Tuning a minibinder against a Reichenbachiella response regulator

Target sequence: MNQIDHVLLVDDDVPTNFIHEVILKKTNRFKQIGSVLSATEALDYLQVSRPNLIFLDINMPALSGWDFIDQFRSLPLEQKENIVIIMLSTSMDPKDRQRAQICSEIQEFVSKPISVEKVEDILVSHF

Starting binder: NKEEEEFRRKKLRILLELIIEMLEDMAENPDEVSEEDIERLAKLIRYFLEYVREAAREAEKQQ

Folding the sequences together gives this model.
């Protein structure tokens, strides 16, 4: 199976980002793994890098994952092109799930923490 | 709340699986274990214990 060049983890919880980084490394499917602690840092990250995949937490202080999506939508096409976004949530909130389903920028809505098996499924489905 | 407790339990299960796998790998191939591997394992164990401590504090609050 081919490696994905670059994945970005976006979550304000340091331990969660670390757990997910270890899980992603176990897949041996990613050449580069980045992580940031806020939506603002994620937007800054996109100014200088082009990840193929973003794991985006919904509930972050100041700017939520939804706020990130709103600003991501306004970026130039060249900064958005060919990026798969997976939205992560701890809750089974139907409103969030429904909102993700109608949002063209979001390819999947997944409960966190993610597993190695789920990461492999995402790669098969969207790459 | 219930969602936070479920999330903590999921994190504990995943951390335990990762810790066990890393320990098994280290035992089978000790000559290939780097300092980075050791530091990563230590950090996983610390997070595991922090979540267990959080659960214990929450249980005391219920009493």
């Amino acid at each position: 199976m081919n490696q994905i060049d670059h994945v970005l983890l976006v979550d304000d919880d340091v331990p969660t980002n670390f757990i997910h980084e270890v899980i992603l490394k176990k897949t041996n499917r990613f050449k580069q793994i980045g992580s940031v602690l806020s939506a603002t840092e994620a937007l800054d990250y996109l100014q200088v890098s082009r990840p193929n995949l973003i794991f985006l937490d919904i509930n972050m202080p100041a700017l939520s994952g939804w706020d990130f999506i709103d600003q991501f939508r306004s970026l130039p096409l060249e900064q958005k092109e060919n990026i798969v976004i997976i939205m992560l949530s701890t809750s089974m909130d139907p409103k969030d799930r429904q909102r993700a389903q109608i949002c063209s920028e979001i390819q999947e809505f997944v409960s966190k923490p993610i597993s190695v098996e789920k990461v492999e499924d995402i790669l098969v489905s969207h790459f | 709340n219930k969602e936070e407790e479920e999330f903590r339990r999921k994190k504990l299960r995943i951390l335990l699986e990762l810790i066990i796998e890393m320990l098994e790998d280290m035992a089978e191939n000790p000559d290939e274990v780097s300092e980075e591997d050791i530091e990563r394992l230590a950090k996983l164990i610390r997070y595991f214990l922090e979540y267990v401590r959080e659960a214990a504090r929450e249980a005391e609050k219920q009493q």

The target is a response regulator from Reichenbachiella sp., possibly just one domain of it. The site combines a helical surface, including P15, F18, I19, V22, I23, K25 and K26, with loops carrying T90, S91, K112 and P113. The 63-residue binder meets it with two helices.

Every structure and binding change here is computed, not measured. Each candidate is built from and compared with the template, the best design so far, which is initially the starting binder.

Does E21Y weaken the interaction with the target? Prediction: yes, it does. In the template, E21 on the first helix forms a salt bridge with the target's K26. Tyrosine has no charge to offer that lysine, which may explain the loss, though the candidate's position on the target is too uncertain to tell.

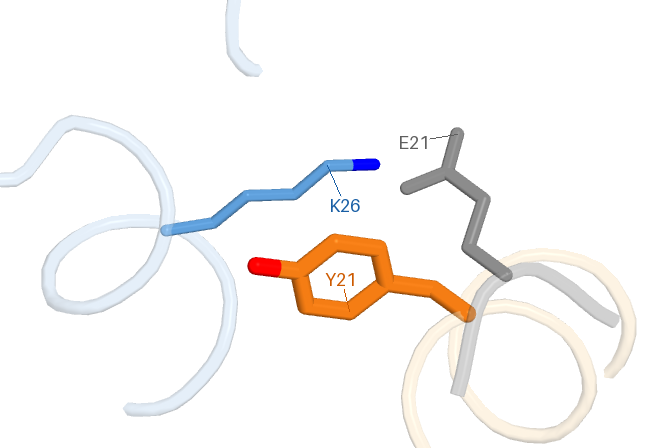
E21Y beside K26, with the old side chain in gray, the new one in orange and target residues in blue. These views use one predicted model apiece and draw its polar contacts as dashes; the text counts only contacts that most of the models share.

Would L15F and E36V be worth keeping together? Prediction: no, binding declines. L15, on the first helix, rests against the target's I19, while E36, on the second, only grazes its K25. Phenylalanine adds bulk and valine removes a charge, but with no reliable model of the complex, neither can be singled out.

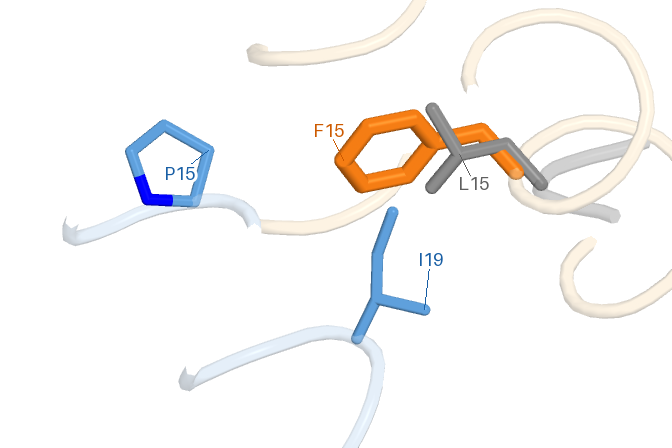
L15F with target residues P15 and I19.

Do E3T and K10I make a better binder? Prediction: no, a worse one. On the first helix, E3 brushes the target's S91 and K10 lies against its P113. A short, branched isoleucine may be a poor substitute for lysine's long reach, but the binding arrangement is uncertain and two things change at once.

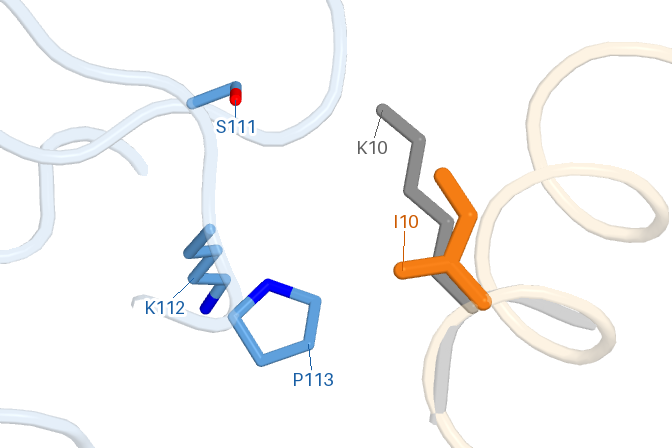
K10I with target residues S111, K112 and P113.

Does the candidate with L18M and E36L gain or lose affinity? Prediction: it loses affinity. The binder's L18 nestles among the target's V22, I23 and K26. Flexible methionine might fill that space less snugly, and E36L removes a charge near K25. The candidate cannot be placed reliably, so either could matter.

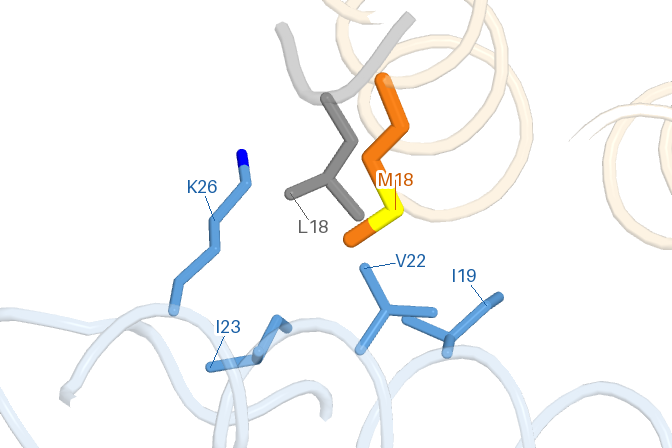
L18M with target residues I19, V22, I23 and K26.

Does Y47S weaken the interaction? Prediction: yes, it weakens it. Y47, on the second helix, covers the target's P15 and F18, both natural partners for an aromatic ring. Serine is probably too small to do that job, although no dependable picture of the new interface emerges.

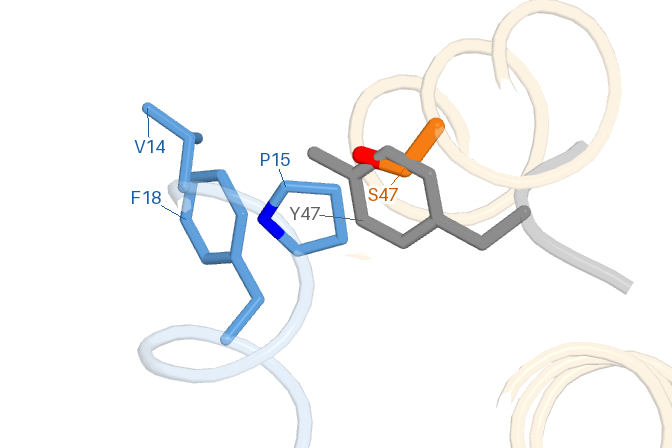
Y47S with target residues V14, P15 and F18.

Would R40E and K43R be worth adopting? Prediction: yes, binding improves greatly. On the second helix, R40 packs against the target's F18 and V22 but brings a positive charge close to its K25. E40 keeps the packing and makes a salt bridge with that lysine. R43 leans on F18 as K43 did, and the binder's I14 gains contact with the target's I23. Turning repulsion into attraction is the likeliest explanation, though the changes are not tested separately. Both enter the template.

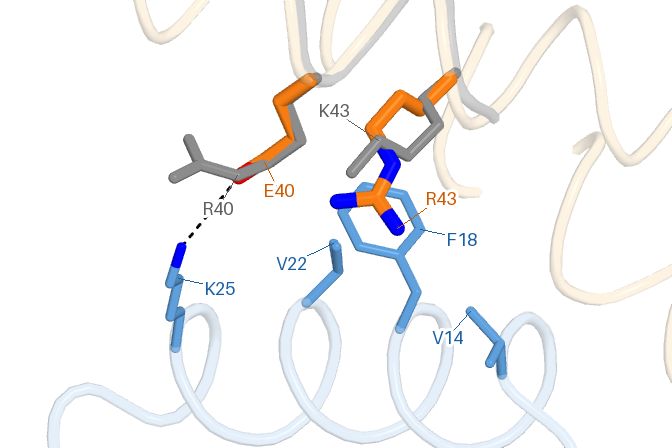
R40E and K43R with target residues V14, F18, V22 and K25.

Do L18Y and E21F make a better binder? Prediction: no, a much worse one. The template's L18 touches the target's V22 and K26, and E21 pairs with the same lysine. Two aromatic rings could crowd this spot while sacrificing the salt bridge, but the modelled complex is too uncertain to confirm it.

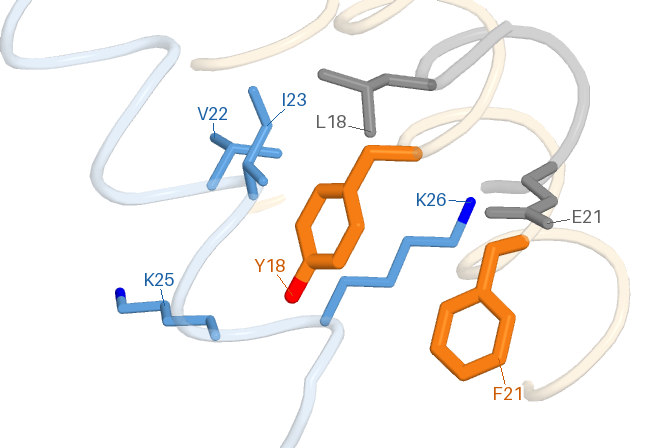
L18Y and E21F with target residues V22, I23, K25 and K26.

Does the candidate with Y47L and Y51L gain or lose affinity? Prediction: it loses a great deal. Y47 sits on the target's P15 and F18, while Y51, further along the second helix, skims D13 and P15. The candidate has no well-defined placement. Together with Y47S, this hints that a broad ring matters at 47, though Y51L may contribute.

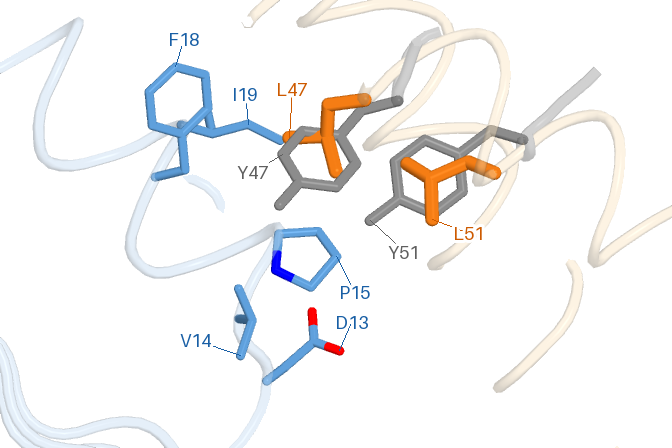
Y47L and Y51L with target residues D13, V14, P15, F18 and I19.

Do N1S and K10R weaken the interaction? Prediction: no, it tightens. Residue 1, at the binder's tip, makes no lasting target contact in either form. R10 keeps lysine's packing on the target's P113 and adds hydrogen bonds to the backbone of T90 and K112. Arginine's forked end is well suited to backbone carbonyls, making it the probable source of the gain. Both changes are carried forward.

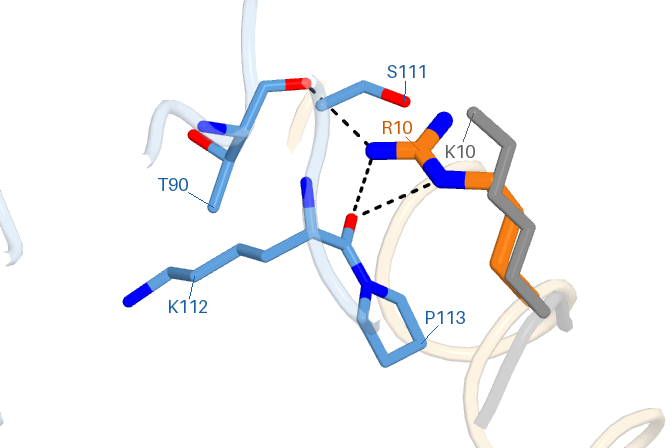
K10R with target residues T90, S111, K112 and P113.

Would K11L and I14P be worth keeping? Prediction: not especially; binding barely changes. Both first-helix positions still touch the target's P113, but P14 lacks isoleucine's contact with I23. The binder's R10 also stops packing on P113, while E40 gains contact with the target's F18. Proline usually strains a helix, so a cost there might mask a benefit from leucine. The template stays.

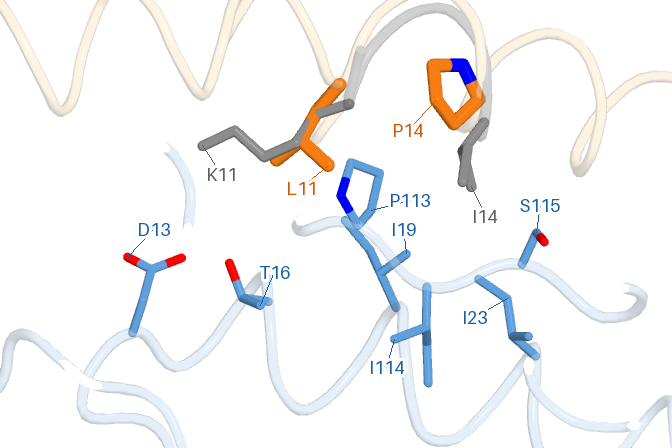
K11L and I14P with target residues T16, I19, I23 and P113.

Does K11M make a better binder? Prediction: yes, it does. K11 packs only on the target's P113, whereas M11 also reaches I19, and the binder's I14 picks up the target's S115. Methionine is long and flexible like lysine but uncharged, which plausibly suits the space between two nonpolar residues. K11M joins the template.

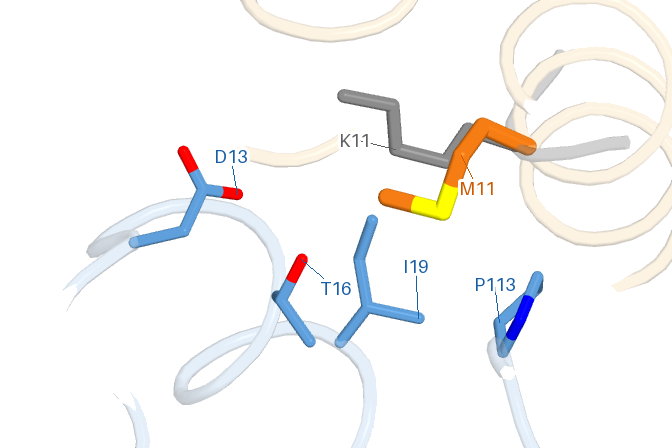
K11M with target residues D13, T16, I19 and P113.

Does the L15E candidate gain or lose affinity? Prediction: it loses affinity. Glutamate lies against the target's I19 just as leucine does, so the contacts alone do not explain the drop. One possibility is the cost of holding a charge against a hydrophobic side chain.

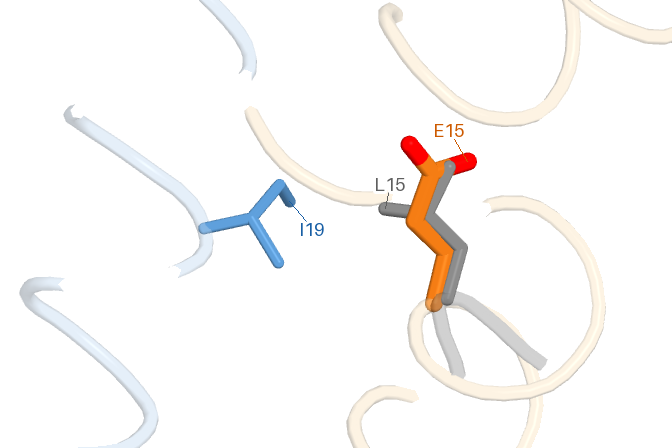
L15E with target residue I19.

Does M22K weaken the interaction? Prediction: no, it is essentially unaffected. Neither side chain at this first-helix position keeps steady contact with the target, which fits the result. The binder's I14 loses its touch on the target's S115 at no apparent cost. M22 stays.

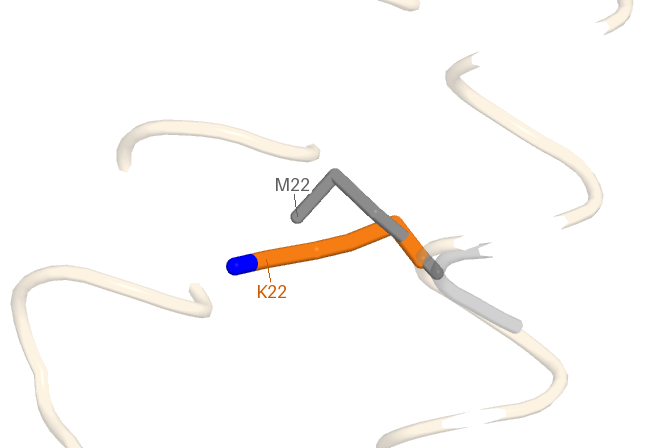
M22K, with no target residue close enough to be drawn.

Would R10K and L44Q be worth adopting? Prediction: no, binding declines sharply. K10 still packs on the target's P113 but loses the backbone hydrogen bonds to T90 and K112. On the second helix, Q44 keeps leucine's contact with F18 but puts a polar amide against that ring. Either change could hurt.

The effects also spread. The binder's I14 and L18 both lose the target's I23, and I14 loses S115. Y47 gains the target's V14, and Y51 packs on P15 and hydrogen bonds to D13, but these additions evidently do not compensate.

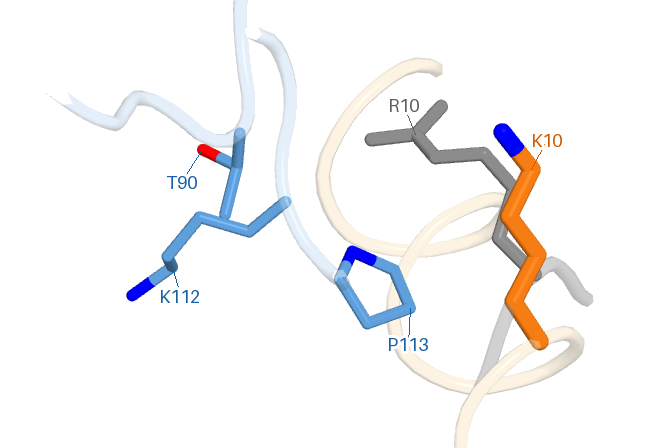
R10K with target residues T90, K112 and P113.

Does L15S make a better binder? Prediction: yes, it does. Leucine packs on the target's I19, while serine hardly reaches it, and the binder's I14 loses the target's S115. Reduced contact does not itself explain a gain. A small, neutral residue may leave its neighbors room to settle, which would fit the setbacks with glutamate and, less directly, phenylalanine. L15S enters the template.

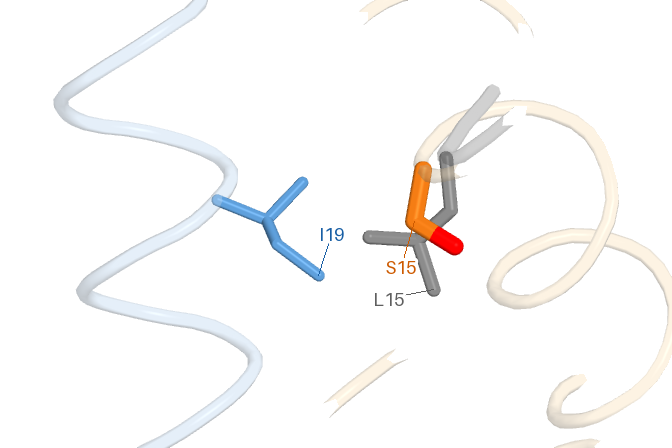
L15S with target residue I19.

Does the E3T candidate gain or lose affinity? Prediction: neither; affinity is about the same. E3 now packs on the target's S91, and threonine touches both S91 and T90 to no clear benefit. This points toward K10I as the trouble in their earlier pairing, although the template has since changed. E3 is retained.

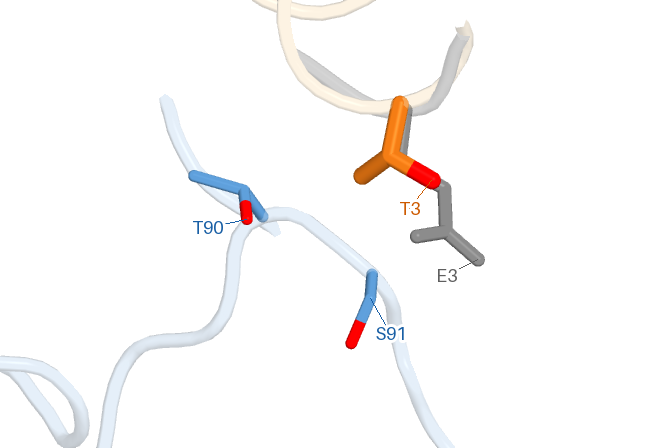
E3T with target residues T90 and S91.

Does E21D weaken the interaction? Prediction: no, it is essentially unchanged. Aspartate preserves the salt bridge with the target's K26 and also packs against it. Set beside the tyrosine and phenylalanine candidates, this suggests that negative charge matters more here than exact length. The template keeps E21.

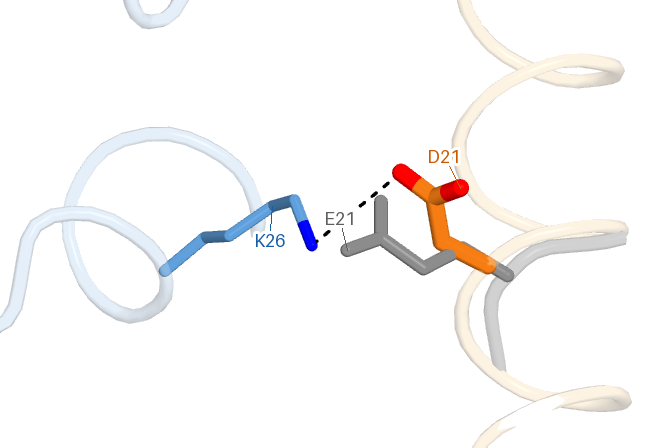
E21D with target residue K26.

Would E40D be worth keeping? Prediction: not especially; binding hardly moves. D40 retains the salt bridge with the target's K25 and the packing on F18, but no longer reaches V22. The binder's E36 forms its own salt bridge with K25, perhaps offsetting that loss. Either acid seems to serve, and E40 remains.

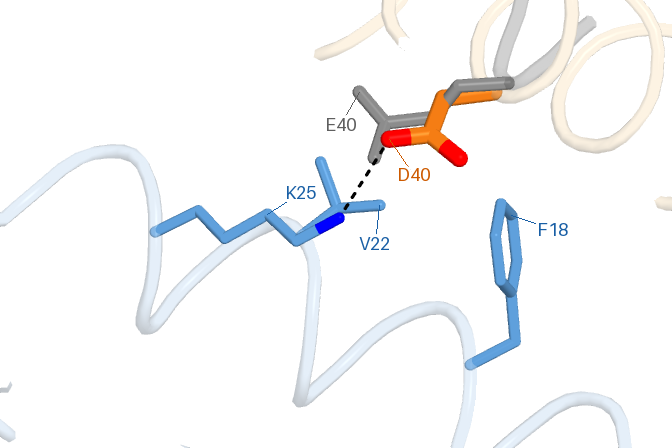
E40D with target residues F18, V22 and K25.

Do F7W and R10Y make a better binder? Prediction: no, a far worse one. On the first helix, W7 keeps phenylalanine's contacts with the target's T90, K112 and P113 and adds T16. Y10 packs on P113 but lacks arginine's backbone hydrogen bonds, and the binder's I14 loses the target's I23. Both candidates that give up R10 fare badly, which implicates those bonds, though tryptophan's bulk may share the blame. Neither change is kept.

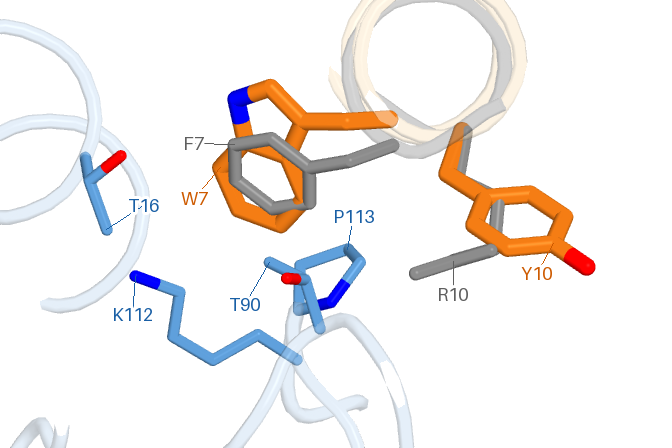
F7W and R10Y with target residues T16, T90, K112 and P113.

The best design overall carries N1S, K10R, K11M, L15S, R40E and K43R. It is predicted to bind far better than the starting binder, with a confidently modelled interface.

Final binder: SKEEEEFRRRMLRISLELIIEMLEDMAENPDEVSEEDIEELARLIRYFLEYVREAAREAEKQQ

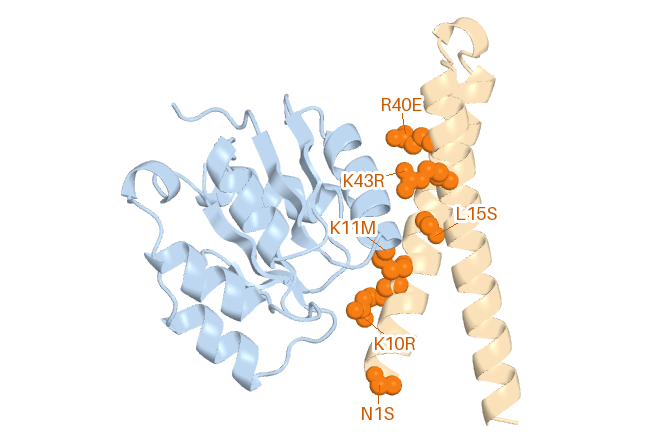
The final complex, with the target in pale blue, the binder in pale orange and side chains that differ from the start as orange spheres.

So what does this target want? At its loops, the predictions favor arginine at binder position 10, hydrogen bonding to the backbone of T90 and K112. Around it, the binder's F7, M11 and I14 enclose the target's P113, with methionine extending to T16 and I19.

On the target's helical surface, the predictions favor hydrophobic packing with acids alongside. The binder's L18 meets V22, I23 and K26, its L44 meets F18 and I19, and its aromatic Y47 covers P15 and F18, with R43 also resting on F18. Glutamate or aspartate at binder positions 21 and 40 pairs with the target's K26 and K25, respectively. Position 15 does best with small, neutral serine, while 3 and 22 tolerate the changes tried.

The predictions argue against losing the acid at 21, shrinking Y47 or putting glutamate at 15. With less certainty, because those changes come in pairs, they also discourage a positive charge at 40, replacing R10 or L18, and making position 44 polar.